# Reshaping a nanobody's grip on an Rrf2 family protein

The surface covered by this nanobody (VHH) was a patchwork of helix and loop on an Rrf2 family protein from Eubacteriales, with nonpolar side chains lying among acidic and basic ones. All structures here were computed, and every effect on binding comes from calculation, not experiment. Residues are numbered sequentially along each chain, not by an antibody scheme.

Target: MLFTKESDYAIRVIRALQDGGKKTIKELCELEQIPSAFGYKILQKMNKSGLIEIRRGPKGGYQLAKDIGEFTLYDVVTAIEPDFAVMECVHHSCIRNESKEGCAVHRELLGIQHSVEKLLKKKTMADILKK

Starting nanobody: QVQLQESGGGLVQAGGSLRLSCAASGYGTNFYAMGWYRQAPGKEREFVAAIERSGFTEYADSVKGRFTISRDNAKNTVYLQMNSLKPEDTAVYYCAAALFSAGRFAYWGQGTQVTVSS

Folding the sequences together gives this model.
Amino acid sequence: MLFTKESDYAIRVIRALQDGGKKTIKELCELEQIPSAFGYKILQKMNKSGLIEIRRGPKGGYQLAKDIGEFTLYDVVTAIEPDFAVMECVHHSCIRNESKEGCAVHRELLGIQHSVEKLLKKKTMADILKK
Amino acid sequence: QVQLQESGGGLVQAGGSLRLSCAASGYGTNFYAMGWYRQAPGKEREFVAAIERSGFTEYADSVKGRFTISRDNAKNTVYLQMNSLKPEDTAVYYCAAALFSAGRFAYWGQGTQVTVSS
């Protein structure tokens, strides 16, 4: 699938944190209607990618690690899905004894994949969210 | 915190070759892009080459055909193979990294000297 529920939830986390404030996982999930089953997993992936940081202590929580003008939808989607693809086969070679270049469908899907990635990089999250 | 450490610099005769390496360490080092800049004495730092996580590369016109950038994402390491070196390639070479696709190169190494004698 082109976008997953996890990618959608990650975009919602960025939206909830865009004011620069710190929020707990409970606050984020309530504010953006993120199912609690996904909350920790998504925040962990976003933290590992450098999109958000964890603030420890009794008043701990999550906040943006970088300004929303410094990253794009591409950065958010690939933080959740490092192998982001329009189709599963985009990242896998056609398995044959002979040649990958014989897979004309694979070549077309690579072209579509590159076009989608270019569109995702076109605007920063600041450009998208500040309207 | 992120550290970038260059290696492979040195003195080489014109026409010779060197291979630079840059290892990234620290938390959050899955960089969108890594690359190389250089600065000769009295000049501004200039772009040399960059490679994206995907493998897409870009080169300055002055080094196209002579330099090749490559990347090992598993090791967070970028390499610069420099062939057919010229005296004008003499500079301090800096490894640089961008964490995100819209971000500038914000992480820098300490630099490694490359000197090309005639």
């Amino acid at each position: 699938m082109l976008f997953t529920k996890e990618s959608d939830y990650a975009i919602r986390v960025i939206r909830a944190l865009q004011d620069g404030g710190k929020k707990t996982i409970k606050e984020l999930c309530e504010l953006e209607q993120i199912p609690s089953a996904f909350g920790y997993k998504i925040l962990q992936k976003m933290n590992k990618s450098g999109l958000i940081e964890i603030r420890r202590g009794p008043k701990g929580g999550y906040q943006l690690a970088k300004d929303i003008g410094e990253f794009t939808l591409y950065d958010v989607v690939t933080a959740i899905e490092p192998d982001f693809a329009v189709m599963e086969c985009v990242h896998h070679s056609c398995i044959r004894n002979e040649s990958k270049e014989g897979c004309a469908v694979h070549r077309e899907l690579l072209g579509i994949q590159h076009s989608v990635e270019k569109l995702l990089k076109k605007k920063t999250m600041a450009d998208i969210l500040k309207k | 915190q992120v550290q970038l450490q260059e290696s492979g610099g040195g003195l080489v005769q014109a026409g010779g070759s060197l291979r630079l390496s840059c290892a990234a360490s620290g938390y959050g080092t899955n960089f969108y892009a890594m690359g190389w800049y250089r600065q000769a004495p009295g000049k501004e730092r200039e772009f040399v080459a960059a490679i994206e996580r995907s493998g897409f590369t870009e080169y300055a016109d002055s080094v196209k055909g002579r330099f090749t950038i490559s990347r090992d994402n598993a090791k967070n390491t970028v390499y610069l193979q420099m062939n057919s070196l010229k005296p004008e390639d003499t500079a301090v070479y800096y490894c640089a990294a961008a964490l995100f696709s819209a971000g500038r190169f914000a992480y820098w190494g300490q630099g490694t000297q490359v000197t090309v004698s005639s």

In the starting model, the binder's CDR3 laid F100 against target G50, L51, K66, F71 and D75, while S101 hydrogen-bonded to target T72 and D75. Binder Y32 in CDR1 and E52 in CDR2 converged on target K121, and binder Y27 reached target N47.

## Y32N/F100L/A102T

The first mutant, Y32N/F100L/A102T, underperformed the starting design in silico and was dropped. Binder Y32 had rested on target Y74 and hydrogen-bonded to K121, while F100 and A102 both touched target F71. Shrinking the two aromatics may have removed too much surface, but no reliable complex emerged to show it.

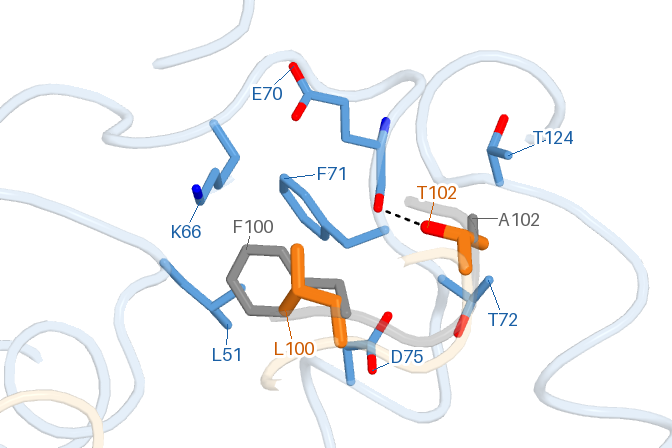
F100L and A102T near target L51, K66 and F71, with old side chains gray, new ones orange and target residues blue. Dashes in these pictures mark polar contacts in a single prediction; the description keeps to bonds found in a majority of the models.

## G28Q/S54A/A102T

The calculation favored G28Q/S54A/A102T, which became the best design so far. In CDR1, G28 had only grazed target K48, whereas glutamine hydrogen-bonded to the backbone of target N47 and lay against G50. T102 kept alanine's contact with target F71 and added a hydrogen bond to the E70 backbone, a good use of a side chain with both methyl and hydroxyl groups. Binder R104 also gained a salt bridge to E70. Position 54 in CDR2 made no lasting contact either way, so the gain probably came from positions 28 and 102, though neither was isolated.

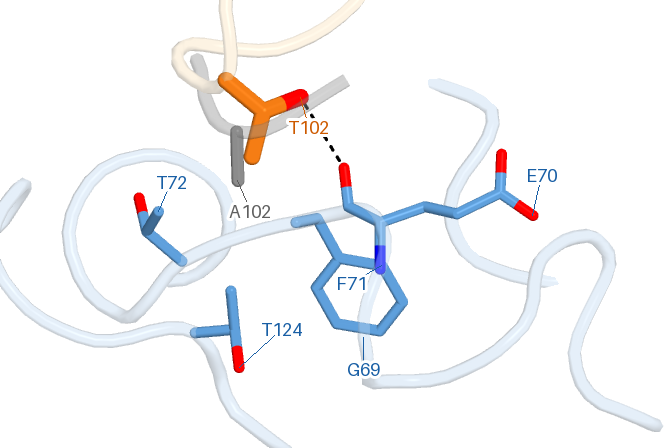
A102T beside target E70, F71 and T72.

## L99Q/F100W

L99Q/F100W fell far behind the best design so far in silico. Binder L99 had only brushed target S49 and G50, so the bulkier tryptophan at the well-surrounded position 100 was the likelier culprit. The docking was too uncertain to confirm this.

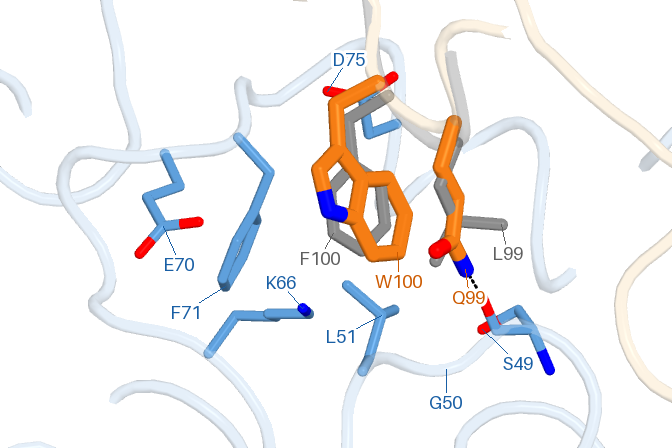
F100W and L99Q near target S49, G50, L51 and F71.

## F56H/L99R

F56H/L99R outperformed the best design so far by a wide computed margin and took its place. In CDR2, F56 had leaned on target H114; histidine instead lay against target E117 and hydrogen-bonded to it, which a phenyl ring cannot do. In CDR3, arginine turned leucine's glancing contact into a hydrogen bond to the target S49 backbone and packing against G50.

Elsewhere, binder Y27 and Q28 gained hydrogen bonds to target E53, and Q28 also reached the I52 backbone. The binder lost R104's salt bridge, Y27's contact with target K48 and S101's with K121. Better-matched polar groups plausibly outweighed these losses, but the credit belongs to the pair.

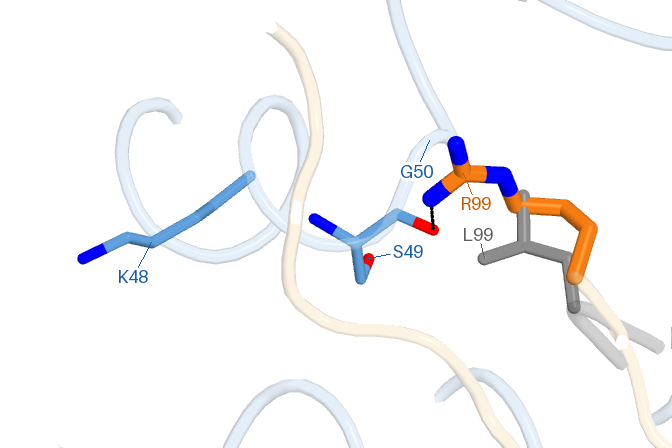
L99R beside target K48, S49 and G50.

## Y32E/F100M

The calculation strongly disfavored Y32E/F100M. Glutamate might in principle pair with target K121, but it lacks the ring that binder Y32 set against target Y74, and methionine removed the ring at position 100 too. No dependable binding mode was found.

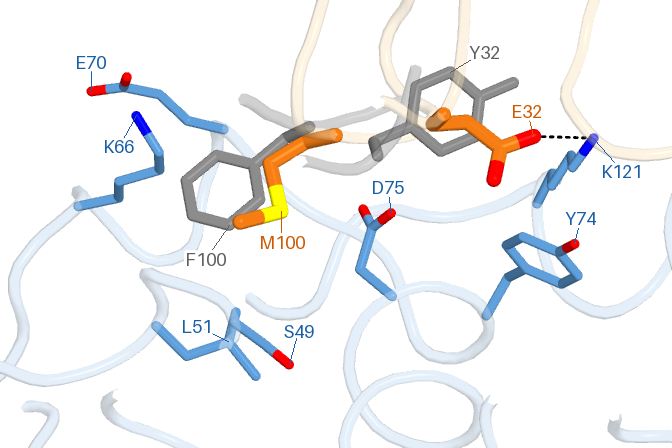
F100M and Y32E near target L51, K66, Y74 and K121.

## Q28G/A54G/T102A

Q28G/A54G/T102A underperformed heavily in silico. It gave up the side chains with which binder Q28 bonded to target N47, I52 and E53, and T102 to the E70 backbone. A54 had only skimmed target Y74, T78 and P82. The model could not place this mutant with confidence, but the result supported the earlier reading of positions 28 and 102, although extra glycines may also have loosened the loops.

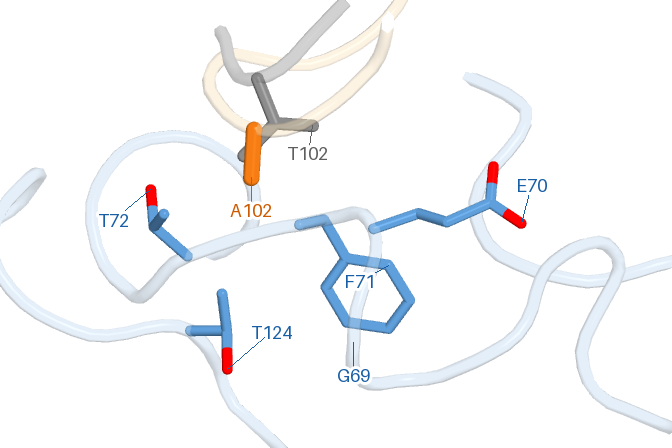
T102A beside target E70, F71 and T72.

## Y27L/Y32R/F100I

Y27L/Y32R/F100I was also strongly disfavored by the calculation. Leucine cannot make binder Y27's hydrogen bonds to target N47 and E53, arginine would bring a positive charge toward target K121, and isoleucine lacks F100's flat face. With the complex unresolved, any of these could have been responsible.

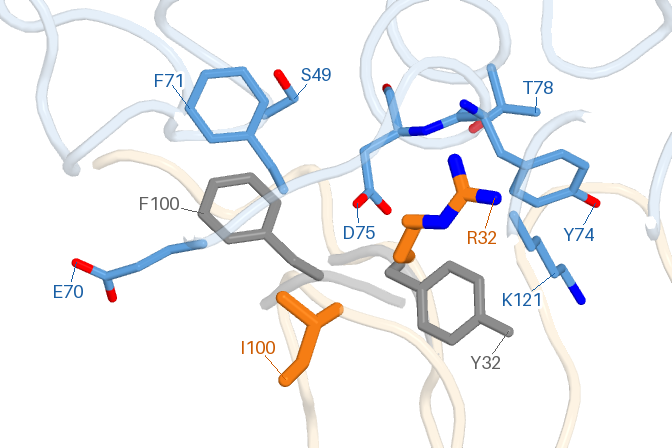
F100I and Y32R, laid onto the earlier design's pose, near target F71, Y74 and K121.

## Y27R/E52L/F100Y

In silico, Y27R/E52L/F100Y did far worse than the best design so far. Leucine removed the carboxylate through which binder E52 engaged target K121 and Y74, and arginine displaced the tyrosine at target N47. No trustworthy model resulted, so the added hydroxyl at position 100 could not be judged separately.

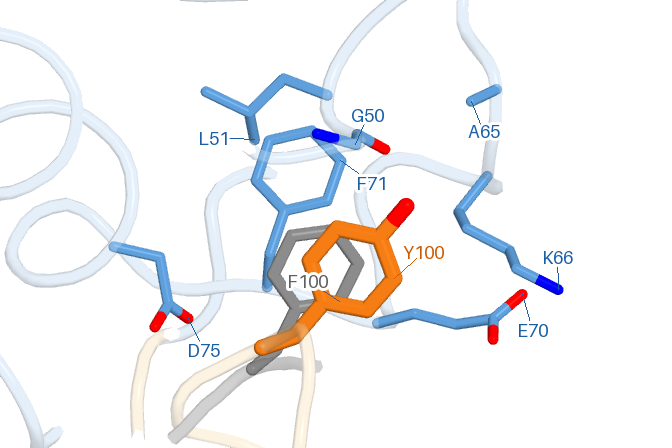
F100Y, laid onto the earlier design's pose, near target G50, L51, K66 and F71.

## R53P/S101K/T102I

The calculation went heavily against R53P/S101K/T102I. Binder R53 in CDR2 had hydrogen-bonded to target T78 and the D75 backbone and lain along T78 and A79, all beyond proline's reach. The other replacements removed the hydroxyls of S101 and T102. Lysine might seem a good partner for target D75, but may be too long for serine's place; the uncertain docking left this open.

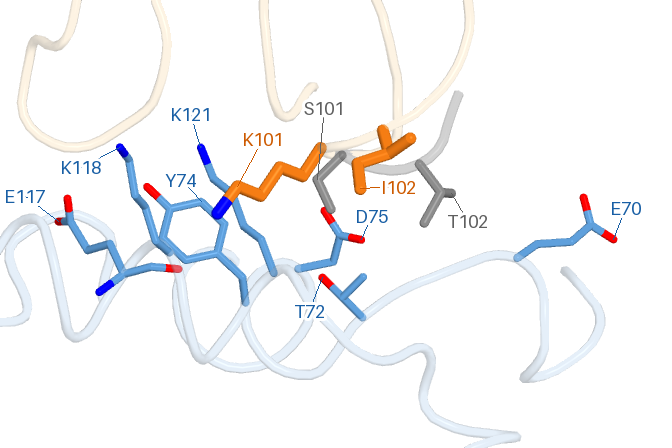
T102I and S101K, laid onto the earlier design's pose, near target E70, T72 and D75.

## Y27T/R99L/F100M

Y27T/R99L/F100M underperformed by a large margin in silico, though its contacts could be read. Binder T27 lost tyrosine's bonds to target N47 and E53 and merely grazed K48, and L99 lost arginine's bond to the S49 backbone. Binder Q28 let go of target I52 and E53, while N30 traded packing against target K48 for a hydrogen bond to S49.

M100 touched the same target residues as phenylalanine. The visible damage thus lay in the polar network, although having the same neighbours does not mean methionine fitted equally well.

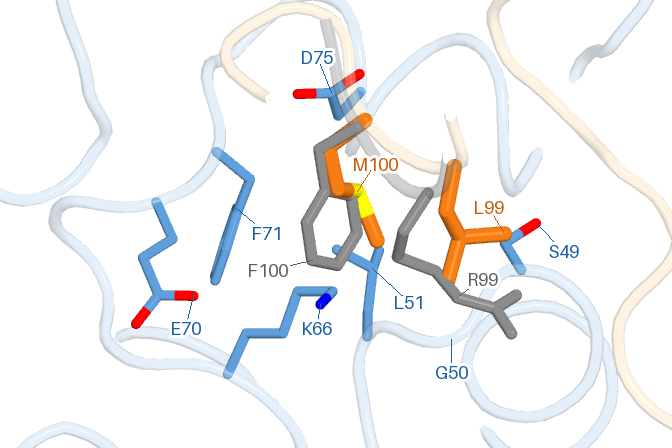
F100M and R99L near target S49, G50, L51 and F71.

## N30D/R99H/F100A

N30D/R99H/F100A was disfavored by a wide computed margin and gave no convincing complex. Binder N30 in CDR1 had nestled against target K48 and S49, bonding to K48 backbone to backbone. Aspartate could in principle keep that bond, so histidine's shorter reach at 99 and the space left by alanine at 100 were the more obvious suspects.

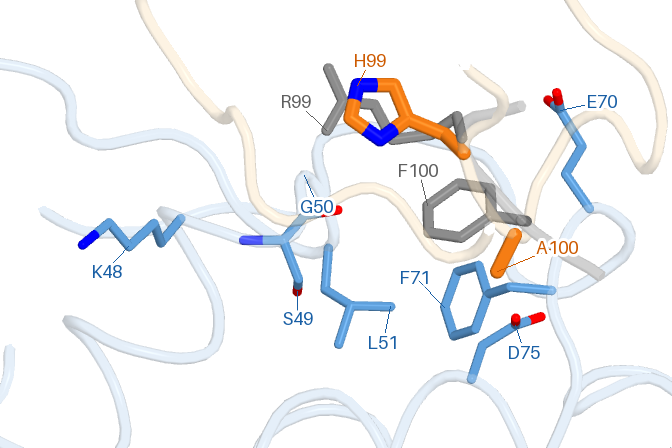
F100A and R99H, laid onto the earlier design's pose, near target S49, G50, L51 and F71.

## Y27R/E52K

Y27R/E52K underperformed the best design so far in silico. Neither new side chain held on to the target: R27 did not take over tyrosine's bonds to N47 and E53, and K52 lost Y74 and K121, the latter presumably through charge repulsion. Binder Q28 also lost target E53, and R53 loosened its hold on T78 and A79. A new bond from binder N30 to target S49 evidently did not compensate.

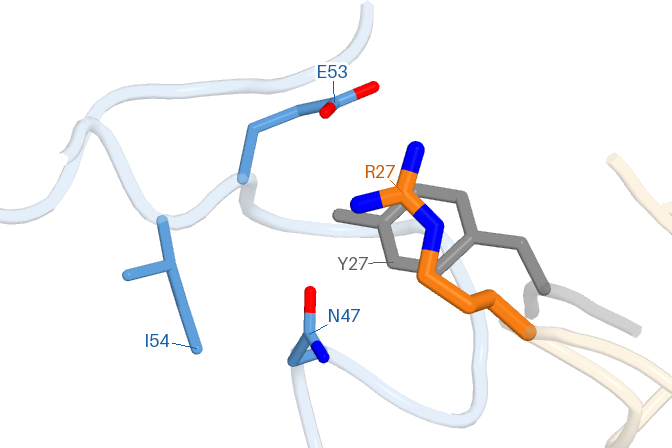
Y27R beside target N47, E53 and I54.

## R99K/T102P

The calculation strongly disfavored R99K/T102P. Lysine kept the charge at binder position 99 but not the guanidinium group, a versatile donor to backbone carbonyls such as that of target S49. Proline removed the hydroxyl near target E70 and would constrain CDR3. Without a reliable structure, these effects could not be separated.

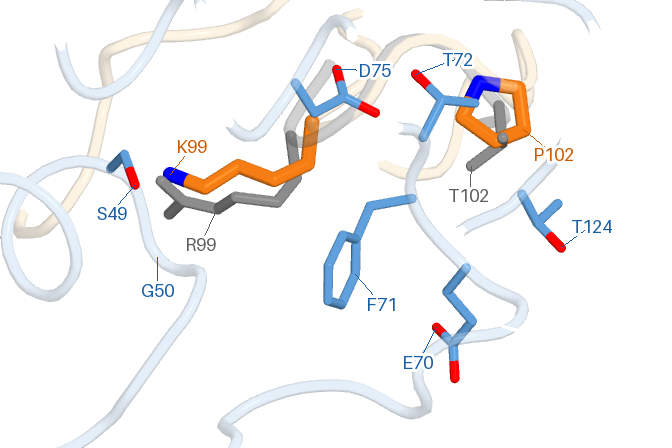
T102P and R99K near target S49, G50, E70 and F71.

## Y27H/F100E

Y27H/F100E trailed the best design so far badly in silico. Histidine may be too short to span target N47 and E53, and glutamate would put a charge beside nonpolar L51 and F71 and acidic D75, despite nearby K66. The binder's placement was too doubtful to test either idea.

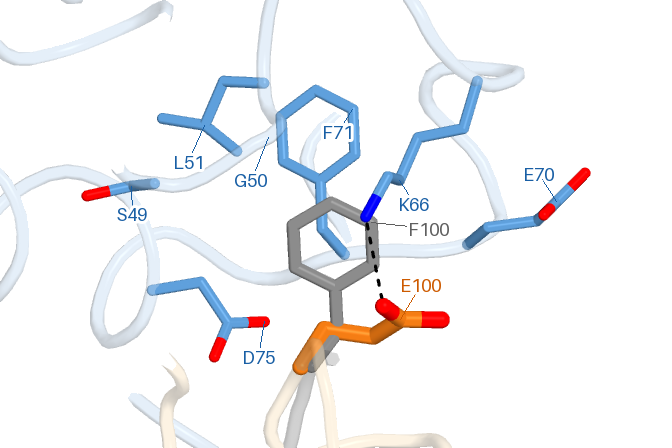
F100E near target L51, K66, F71 and D75.

## N30D/T102Y

N30D/T102Y was heavily disfavored by the calculation. Tyrosine has a hydroxyl, but holds it much farther out than threonine and could crowd target E70 and F71. No credible complex formed, and the new negative charge at binder position 30 could not be cleared of blame.

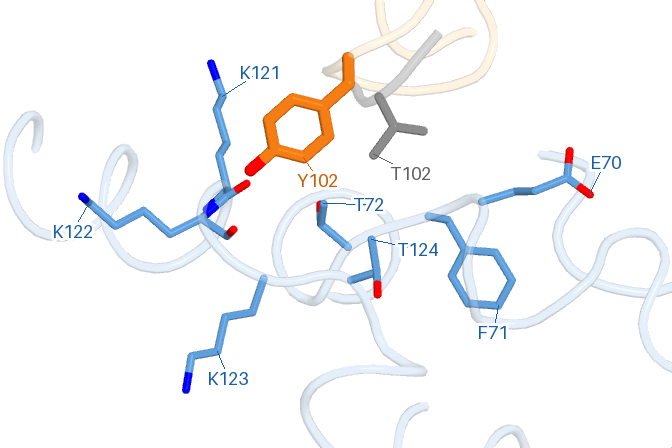
T102Y, laid onto the earlier design's pose, near target E70, F71 and T72.

## The final design

The overall best carried G28Q/S54A/F56H/L99R/A102T. It far outperformed the start in silico, and its interface was predicted with confidence.

Final nanobody: QVQLQESGGGLVQAGGSLRLSCAASGYQTNFYAMGWYRQAPGKEREFVAAIERAGHTEYADSVKGRFTISRDNAKNTVYLQMNSLKPEDTAVYYCAAARFSTGRFAYWGQGTQVTVSS

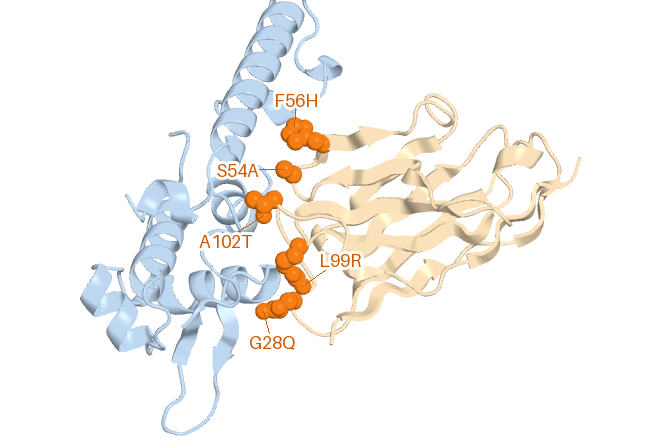
The whole final complex, with the target pale blue, the binder pale orange and side chains that differ from the start as orange spheres.

## What this target wants

The predictions favor a hydrophobic anchor surrounded by hydrogen bonds, many of them to the target's backbone. Binder F100 supplied the anchor against target G50, L51, K66 and F71. Every mutant that replaced it underperformed, though always with other replacements present. Next to it, the models favor a long donor, R99, for the target S49 backbone, and small hydroxyl residues: S101 for target T72 and D75, and T102 for the E70 backbone.

In CDR1, they favor the long polar side chains of Y27 and Q28 for target N47, I52 and E53, with the backbone of T29 and N30 meeting target K48. Target Y74 and K121 were served by the binder's aromatic Y32 and acidic E52, target T78 by the far-reaching R53, and target E117 by the polar ring of H56.

The calculations argue against shortening these polar side chains, putting positive charge opposite target K121, or placing bulky residues or proline at binder position 102. Because replacements were always made in groups, each of these preferences remains an inference.